A methionine sits on an exposed strand of this target, flanked by isoleucines and valines on one face of a β-sheet. The protein is a putative iron-only hydrogenase system regulator from Bacillota, possibly just one domain of it.

The target's sequence: MENKIAILSIVVNQKTAENIDQLNSLLHDYQDMIVGRMGIPYRERKVSLIAVIVDGLEDDINSLSGKLGMVPNVTVKTSYANTKDDR

The starting design, a 93-residue minibinder: SDDPESPVARIARAMLEAFAEVARELGASADLERDGRSYWLDVDSDDPELAMRLLSVFSGAVADGIYVREESDSPEAAREEYRRIFRERLRRS

Predicted complex (target, then binder):
């Protein structure tokens, strides 16, 4: 099985201690495939904007994405990266 | 600290370093930390329009341009290419 590279674009629409804790717990559970992340708070609307770069099996990436999407007020979009031949 | 990491992890670090520099040039704060084998970049700005532009540019550029030239180029070359990409997208945003 070959690893895939993807970015998960995560929006936390209404930040609470609970949904942030759930989000962070999920990211911790999958930390072995996370190679980078960037976060920007948008404080005016209590929104967190998060991008997570992953390198892992497609099944694991999809599993993380699905679990993140189950967290209340969290939306996730998974974009698989182009290979260097497809750029 | 010497992670015999994949080329993907090296690319991710170069992207985040480049983005941090560009964000700082625009007046945002940017703190890049290593956490085990991954890198976390925290970007913050008191200007909500800048914050949204930065996220949009990062997400779009990463999805489109995660590829960089091969390892024969230095890590500095990869960071320079990402800086160019981010600056161009910010100018257009």
């Amino acid at each position: 099985m070959e690893n895939k590279i993807a970015i998960l674009s995560i929006v936390v629409n209404q930040k609470t201690a609970e949904n942030i804790d759930q989000l962070n717990s999920l990211l911790h559970d999958y930390q072995d495939m996370i190679v980078g992340r960037m976060g920007i708070p948008y404080r005016e609307r209590k929104v967190s904007l998060i991008a997570v770069i992953v390198d892992g099996l497609e099944d694991d990436i999809n599993s993380l994405s699905g679990k993140l999407g189950m967290v209340p007020n969290v939306t996730v979009k998974t974009s698989y990266a182009n290979t260097k031949d497809d750029r | 600290s010497d992670d015999p990491e994949s080329p993907v992890a090296r690319i991710a670090r170069a992207m985040l370093e480049a983005f941090a520099e560009v964000a700082r040039e625009l007046g945002a704060s940017a703190d890049l930390e290593r956490d085990g084998r991954s890198y976390w970049l925290d970007v913050d700005s008191d200007d909500p329009e800048l914050a949204m532009r930065l996220l949009s540019v990062f997400s779009g550029a990463v999805a489109d341009g995660i590829y960089v030239r091969e390892e024969s180029d230095s890590p500095e070359a990869a960071r320079e290419e990402y800086r160019r990409i981010f600056r161009e997208r910010l100018r257009r945003s």

Nothing here has been made or tested; structures and binding effects alike are computed.

That methionine is the target's Met38. The binder's second strand pairs with the target's backbone at Val35, Arg37 and Gly39, while its two helices cover the neighbouring hydrophobic surface. Each round puts mutations into the running best, which is initially the starting design.

Is a variant with histidine in place of Phe19 and asparagine in place of Phe58 predicted to be the better binder? No, it is predicted to be worse. His19 still touches the target's Met38. But Phe58, in the binder's second helix, spans the target's Ile7, Met38, Ala51 and Ile53, and asparagine keeps only Met38. A small polar group is probably a poor cover for this greasy patch, though either mutation could contribute.

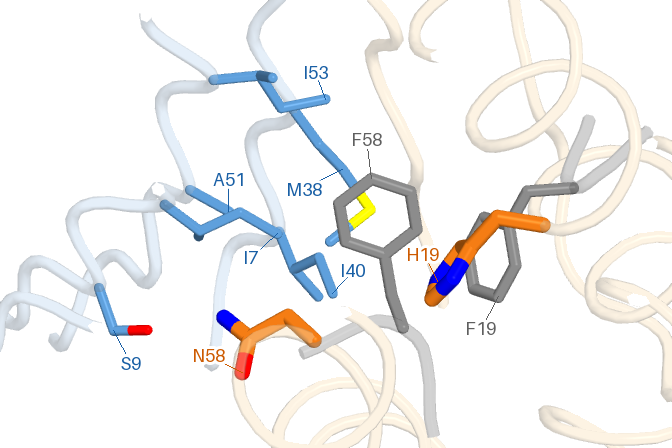
Asn58 and His19 by the target's Ile7, Met38, Ala51 and Ile53, with old side chains gray, new ones orange and target residues blue. Throughout, dashed lines are the polar contacts of just the one model drawn; the text counts only contacts that most of the models share.

Do proline in place of Asp44 and leucine in place of Ala51 compromise binding? Yes, the prediction is weaker binding. The binder's strand loses its salt bridge from Asp44 to the target's Arg43, and proline rests against Arg45 instead. Leu51, in the second helix, only grazes the target. The binder also shifts, breaking the backbone bond between its Val43 and the target's Gly39, perhaps because proline fits strand pairing poorly.

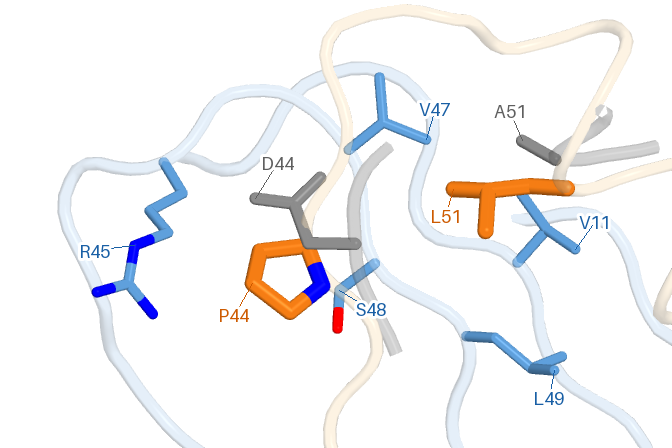
Pro44 and Leu51 near the target's Arg45, Val47 and Leu49, with the old binder overlaid on the new pose.

Can you tell me whether lysine in place of Arg37 and glutamate in place of Asp64 compromise binding? Predicted binding is essentially intact. Binder position 37, in a loop, makes no lasting contact either way, and Asp64 gives up only a brush with the target's Asn82. Both mutations preserve charge, and neither is kept.

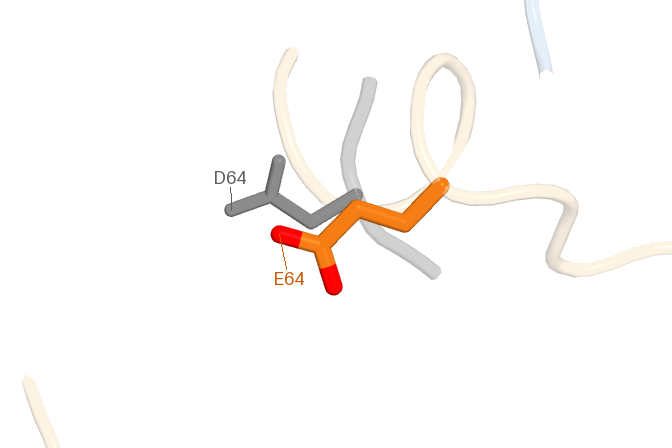
Glutamate in place of Asp64, with no target residue close enough to draw.

Before we order phenylalanine in place of Tyr39 and tyrosine in place of Phe58, do they hurt binding? Yes, binding is expected to suffer. On the binder's pairing strand, Phe39 keeps the backbone bond to the target's Arg37 but loses the one to Val35. Tyr58 and nearby Val62 both let go of the target's Ile53. The added hydroxyl may sit badly among hydrocarbon side chains.

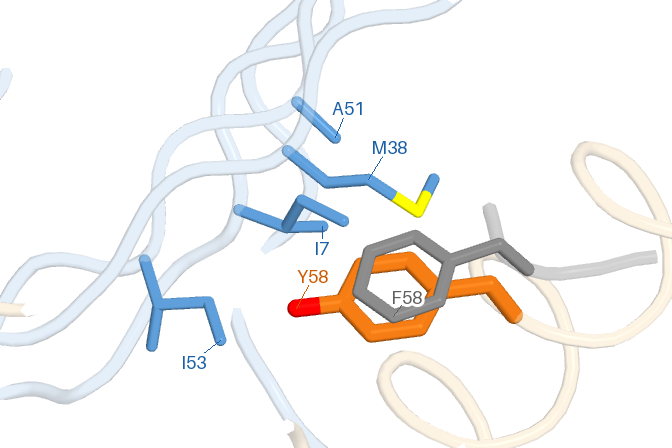
Tyrosine in place of Phe58, beside the target's Ile7, Met38, Ala51 and Ile53.

Should we worry about tryptophan in place of Tyr39 and isoleucine in place of Ala63? No, they are predicted to enhance binding, and both enter the running best. Where alanine hardly reaches the target, Ile63 packs against its Ile7 and Ser79 and forms a backbone bond with Asn82. The binder's Arg69 also gains a salt bridge to the target's Asp55. Trp39 drops the Val35 bond just as Phe39 does, so that loss alone is unlikely to explain the previous round.

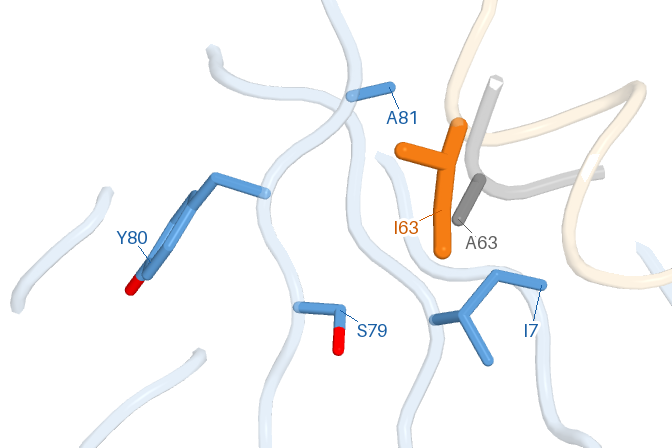
Isoleucine in place of Ala63, beside the target's Ile7, Ser79, Tyr80 and Ala81.

Briefly, what do arginine in place of Met52 and serine in place of Arg69 do to binding? They impair it in the model. In the second helix, Arg52 keeps methionine's contact with the target's Tyr42 but loses Leu49, a poor partner for a charged group. Ser69, in a loop, gives up the salt bridge to the target's Asp55. Either loss could matter.

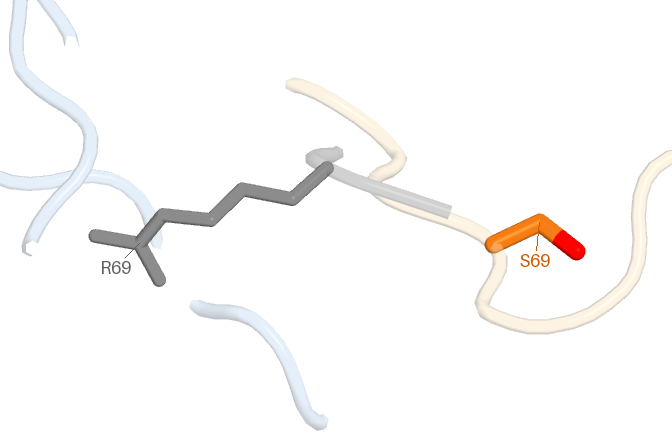
Serine in place of Arg69, with the old binder overlaid on the new pose and no target residue near enough to show.

Is the variant with alanine in place of Arg37 and glycine in place of Asp44 predicted to bind better? No, far worse. In the running best, the binder's Arg37 pairs with the target's Asp32, while Asp44 touches the target's Pro41 and pairs with Arg43. All these contacts vanish, and glycine's flexibility may also loosen the strand.

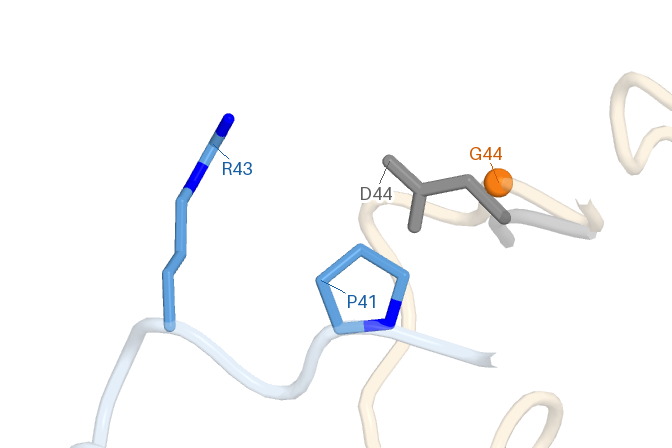
Glycine in place of Asp44, near the target's Pro41 and Arg43.

Do isoleucine in place of Leu16 and isoleucine in place of Phe58 compromise binding? Yes, severely, according to the prediction. Ile16, in the first helix, actually gains packing on the target's Gly36 and Met38. Ile58 trades the target's Ile53 for Ile40, and the binder's Val43 loses Met38. Being hydrophobic may not be enough at position 58, where a branched chain cannot reproduce a flat ring.

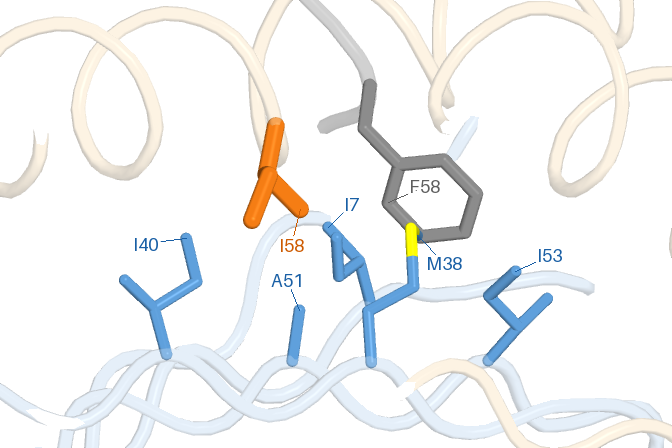
Isoleucine in place of Phe58, among the target's Ile7, Met38, Ile40, Ala51 and Ile53.

What about asparagine in place of Val43 and alanine in place of Asp44: is binding compromised? Yes, the predicted loss is large. Asn43 retains the backbone bond to the target's Gly39 and contact with Ile40, but comes off Met38. Ala44 cannot form the salt bridge to the target's Arg43. Strand pairing apparently needs support from these side chains.

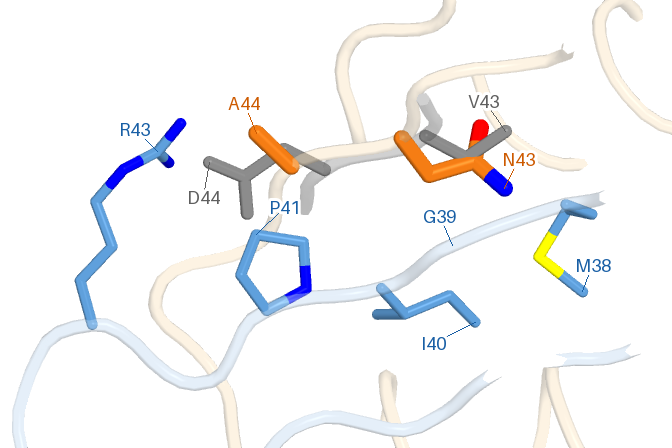
Asn43 and Ala44 along the target's Met38, Gly39, Ile40, Pro41 and Arg43.

Before methionine in place of Ala12 and asparagine in place of Val62 go on the order sheet, do they hurt? Yes, predicted binding suffers badly. Met12, in the first helix, keeps the target's Val35 and reaches Ile53. In the second helix, though, Asn62 loses valine's hold on the target's Ile7 and Ile53. The polar amide is a plausible cause, as is crowding by methionine.

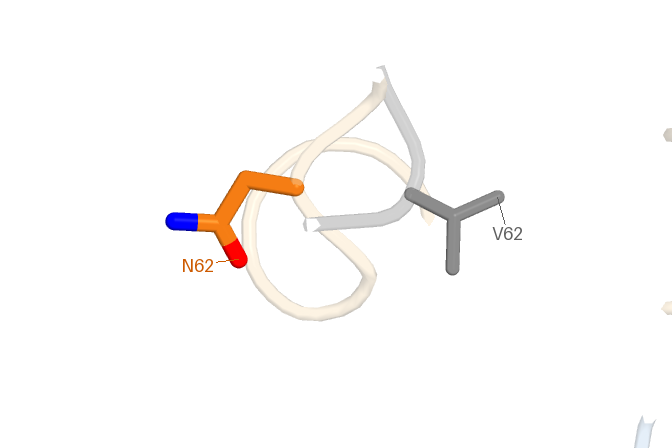
Asparagine in place of Val62, with the old binder overlaid on the new pose and no target residue within drawing range.

Might isoleucine in place of Asp46 and phenylalanine in place of Leu55 wreck binding? No, they should enhance it greatly, by the prediction, and both join the running best. Leu55, in the second helix, touches the target's Met38 and Leu49; phenylalanine leaves Met38 and spreads across Ile40, Leu49, Ile50 and Ala51. The broader ring plausibly fills this hydrophobic area better. Loop position 46 makes no steady contact before or after, although removing its charge could help indirectly.

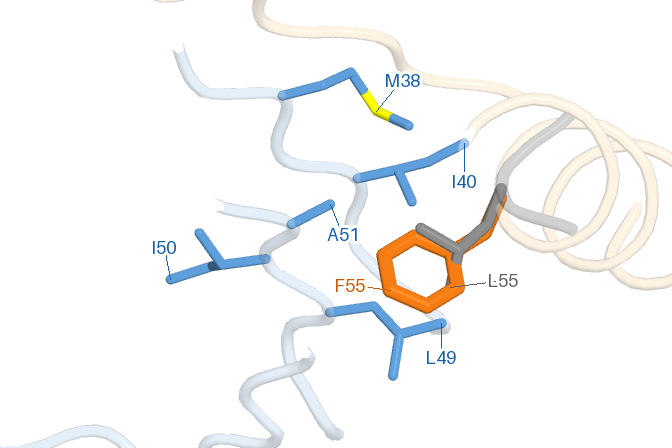
Phenylalanine in place of Leu55, among the target's Met38, Ile40, Leu49, Ile50 and Ala51.

In short, how do lysine in place of Leu54 and asparagine in place of Asp64 affect binding? They impair it sharply in the model. Leu54, in the second helix, packs on the target's Ile40; lysine merely skims it, and the binder's Val43 loses it too. Asn64 forfeits only a faint contact, so a charge beside the hydrophobic patch seems the likelier problem.

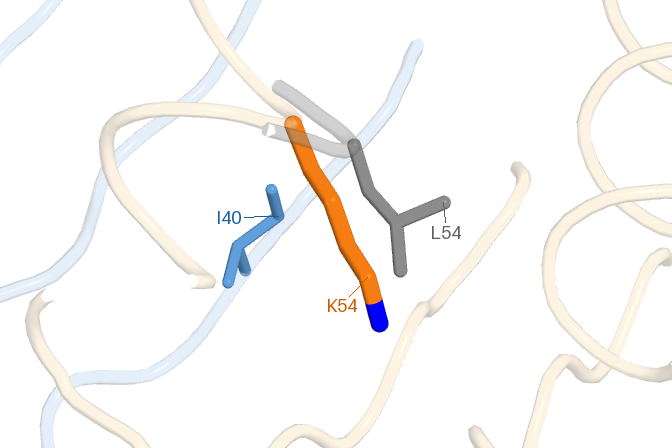
Lysine in place of Leu54, next to the target's Ile40.

Is the design with lysine in place of Arg37 and leucine in place of Phe58 predicted to be the better binder? No, it is predicted to be worse. Lys37 preserves the salt bridge to the target's Asp32, though not the contact with Gln31. Leu58 keeps the target's Met38 but loses Ala51 and Ile53. Lysine appears harmless in the earlier round that includes it, which casts suspicion on the missing ring.

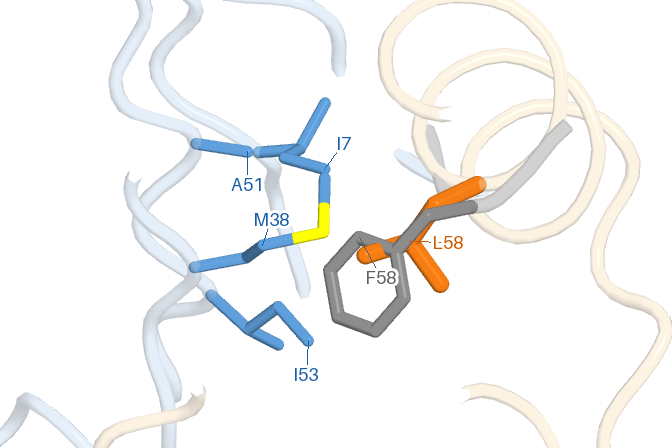
Leucine in place of Phe58, near the target's Ile7, Met38, Ala51 and Ile53.

Do arginine in place of Asp35 and tryptophan in place of Arg69 compromise binding? No, the variant roughly matches the running best in predicted binding and is not kept. The binder's first strand loses its salt bridge from Asp35 to the target's Arg37. Trp69 stays on the target's Ile5 but gives up polar bonds to Asn3 and Asp55. Those interactions seem dispensable, or are offset by new packing elsewhere.

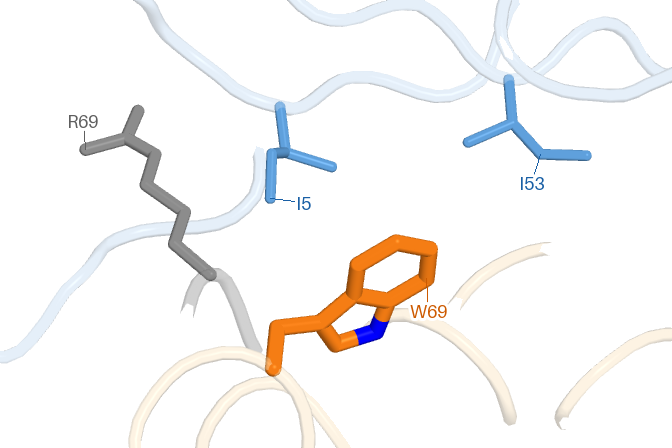
Tryptophan in place of Arg69, near the target's Ile5 and Ile53, with the old binder overlaid on the new pose.

Can you say whether arginine in place of Ile63 and proline in place of Asp64 compromise binding? Predicted binding is about the same, and the running best stands. Arg63 abandons the target's Ile7 and Ser79 and only brushes Asn82, while Pro64 makes no lasting contact. The first helix picks up some packing, but the contacts don't clearly explain this tolerance.

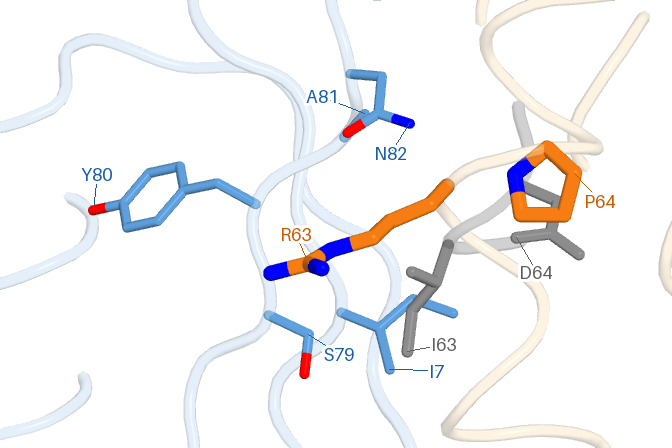
Arg63 and Pro64 near the target's Ile7, Ser79, Tyr80, Ala81 and Asn82.

Before ordering proline in place of Ser59 and glutamate in place of Asp64, should we expect them to hurt? No, they are predicted to help, and both are kept. In the second helix, serine hardly meets the target's Ile7, whereas proline packs against it. Glu64 makes no steady contact. Proline usually strains a helix, but here its compact nonpolar ring may suit the surface better than a hydroxyl.

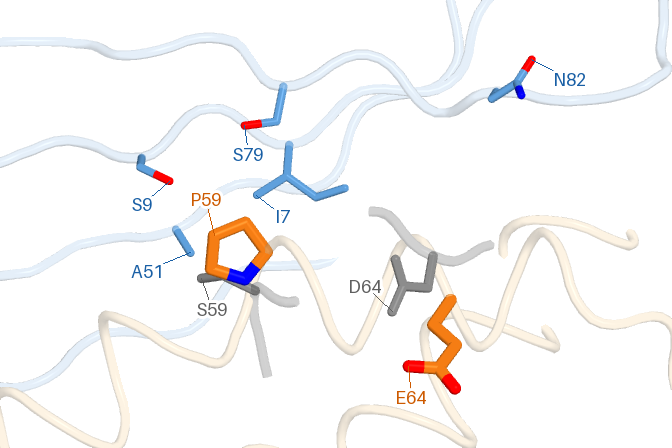
Pro59 and Glu64 near the target's Ile7, Ser9, Ala51, Ser79 and Asn82.

That design is the best overall, carrying Trp39, Ile46, Phe55, Pro59, Ile63 and Glu64. It is predicted to bind far better than the start, with a confidently modelled interface.

Its sequence: SDDPESPVARIARAMLEAFAEVARELGASADLERDGRSWWLDVDSIDPELAMRLFSVFPGAVIEGIYVREESDSPEAAREEYRRIFRERLRRS

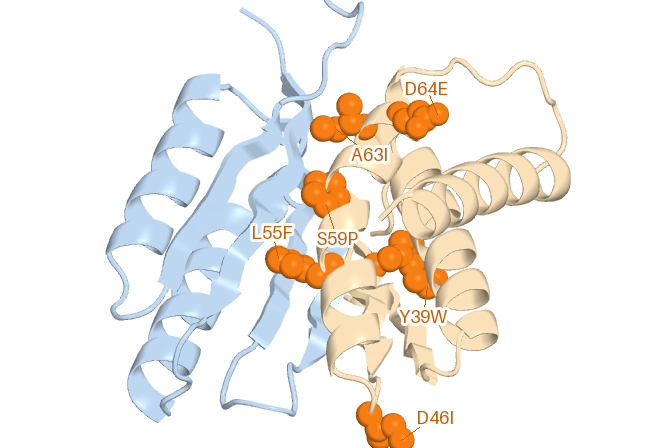
The final complex, with the target pale blue, the binder pale orange and side chains that differ from the start as orange spheres.

Because the mutations come in pairs, lessons about single positions remain inferences. The predictions favor a binder strand paired with the target's Arg37 and Gly39, with hydrophobic Val43 against the target's Met38 and Ile40, and acidic Asp44 facing its Arg43.

Over the sheet, they favor a nonpolar helix face: phenylalanine at binder position 58 covering the target's Met38, Ala51 and Ile53, another at 55 by Leu49 and Ile50, leucine at 54, methionine at 52, and compact proline and valine at 59 and 62 against the target's Ile7. Binder positions 63, 64 and 69 look more forgiving. The changes to avoid, on these predictions, are polar or charged side chains on that hydrophobic face, replacing Phe58 even with a close relative, and removing the acid at position 44.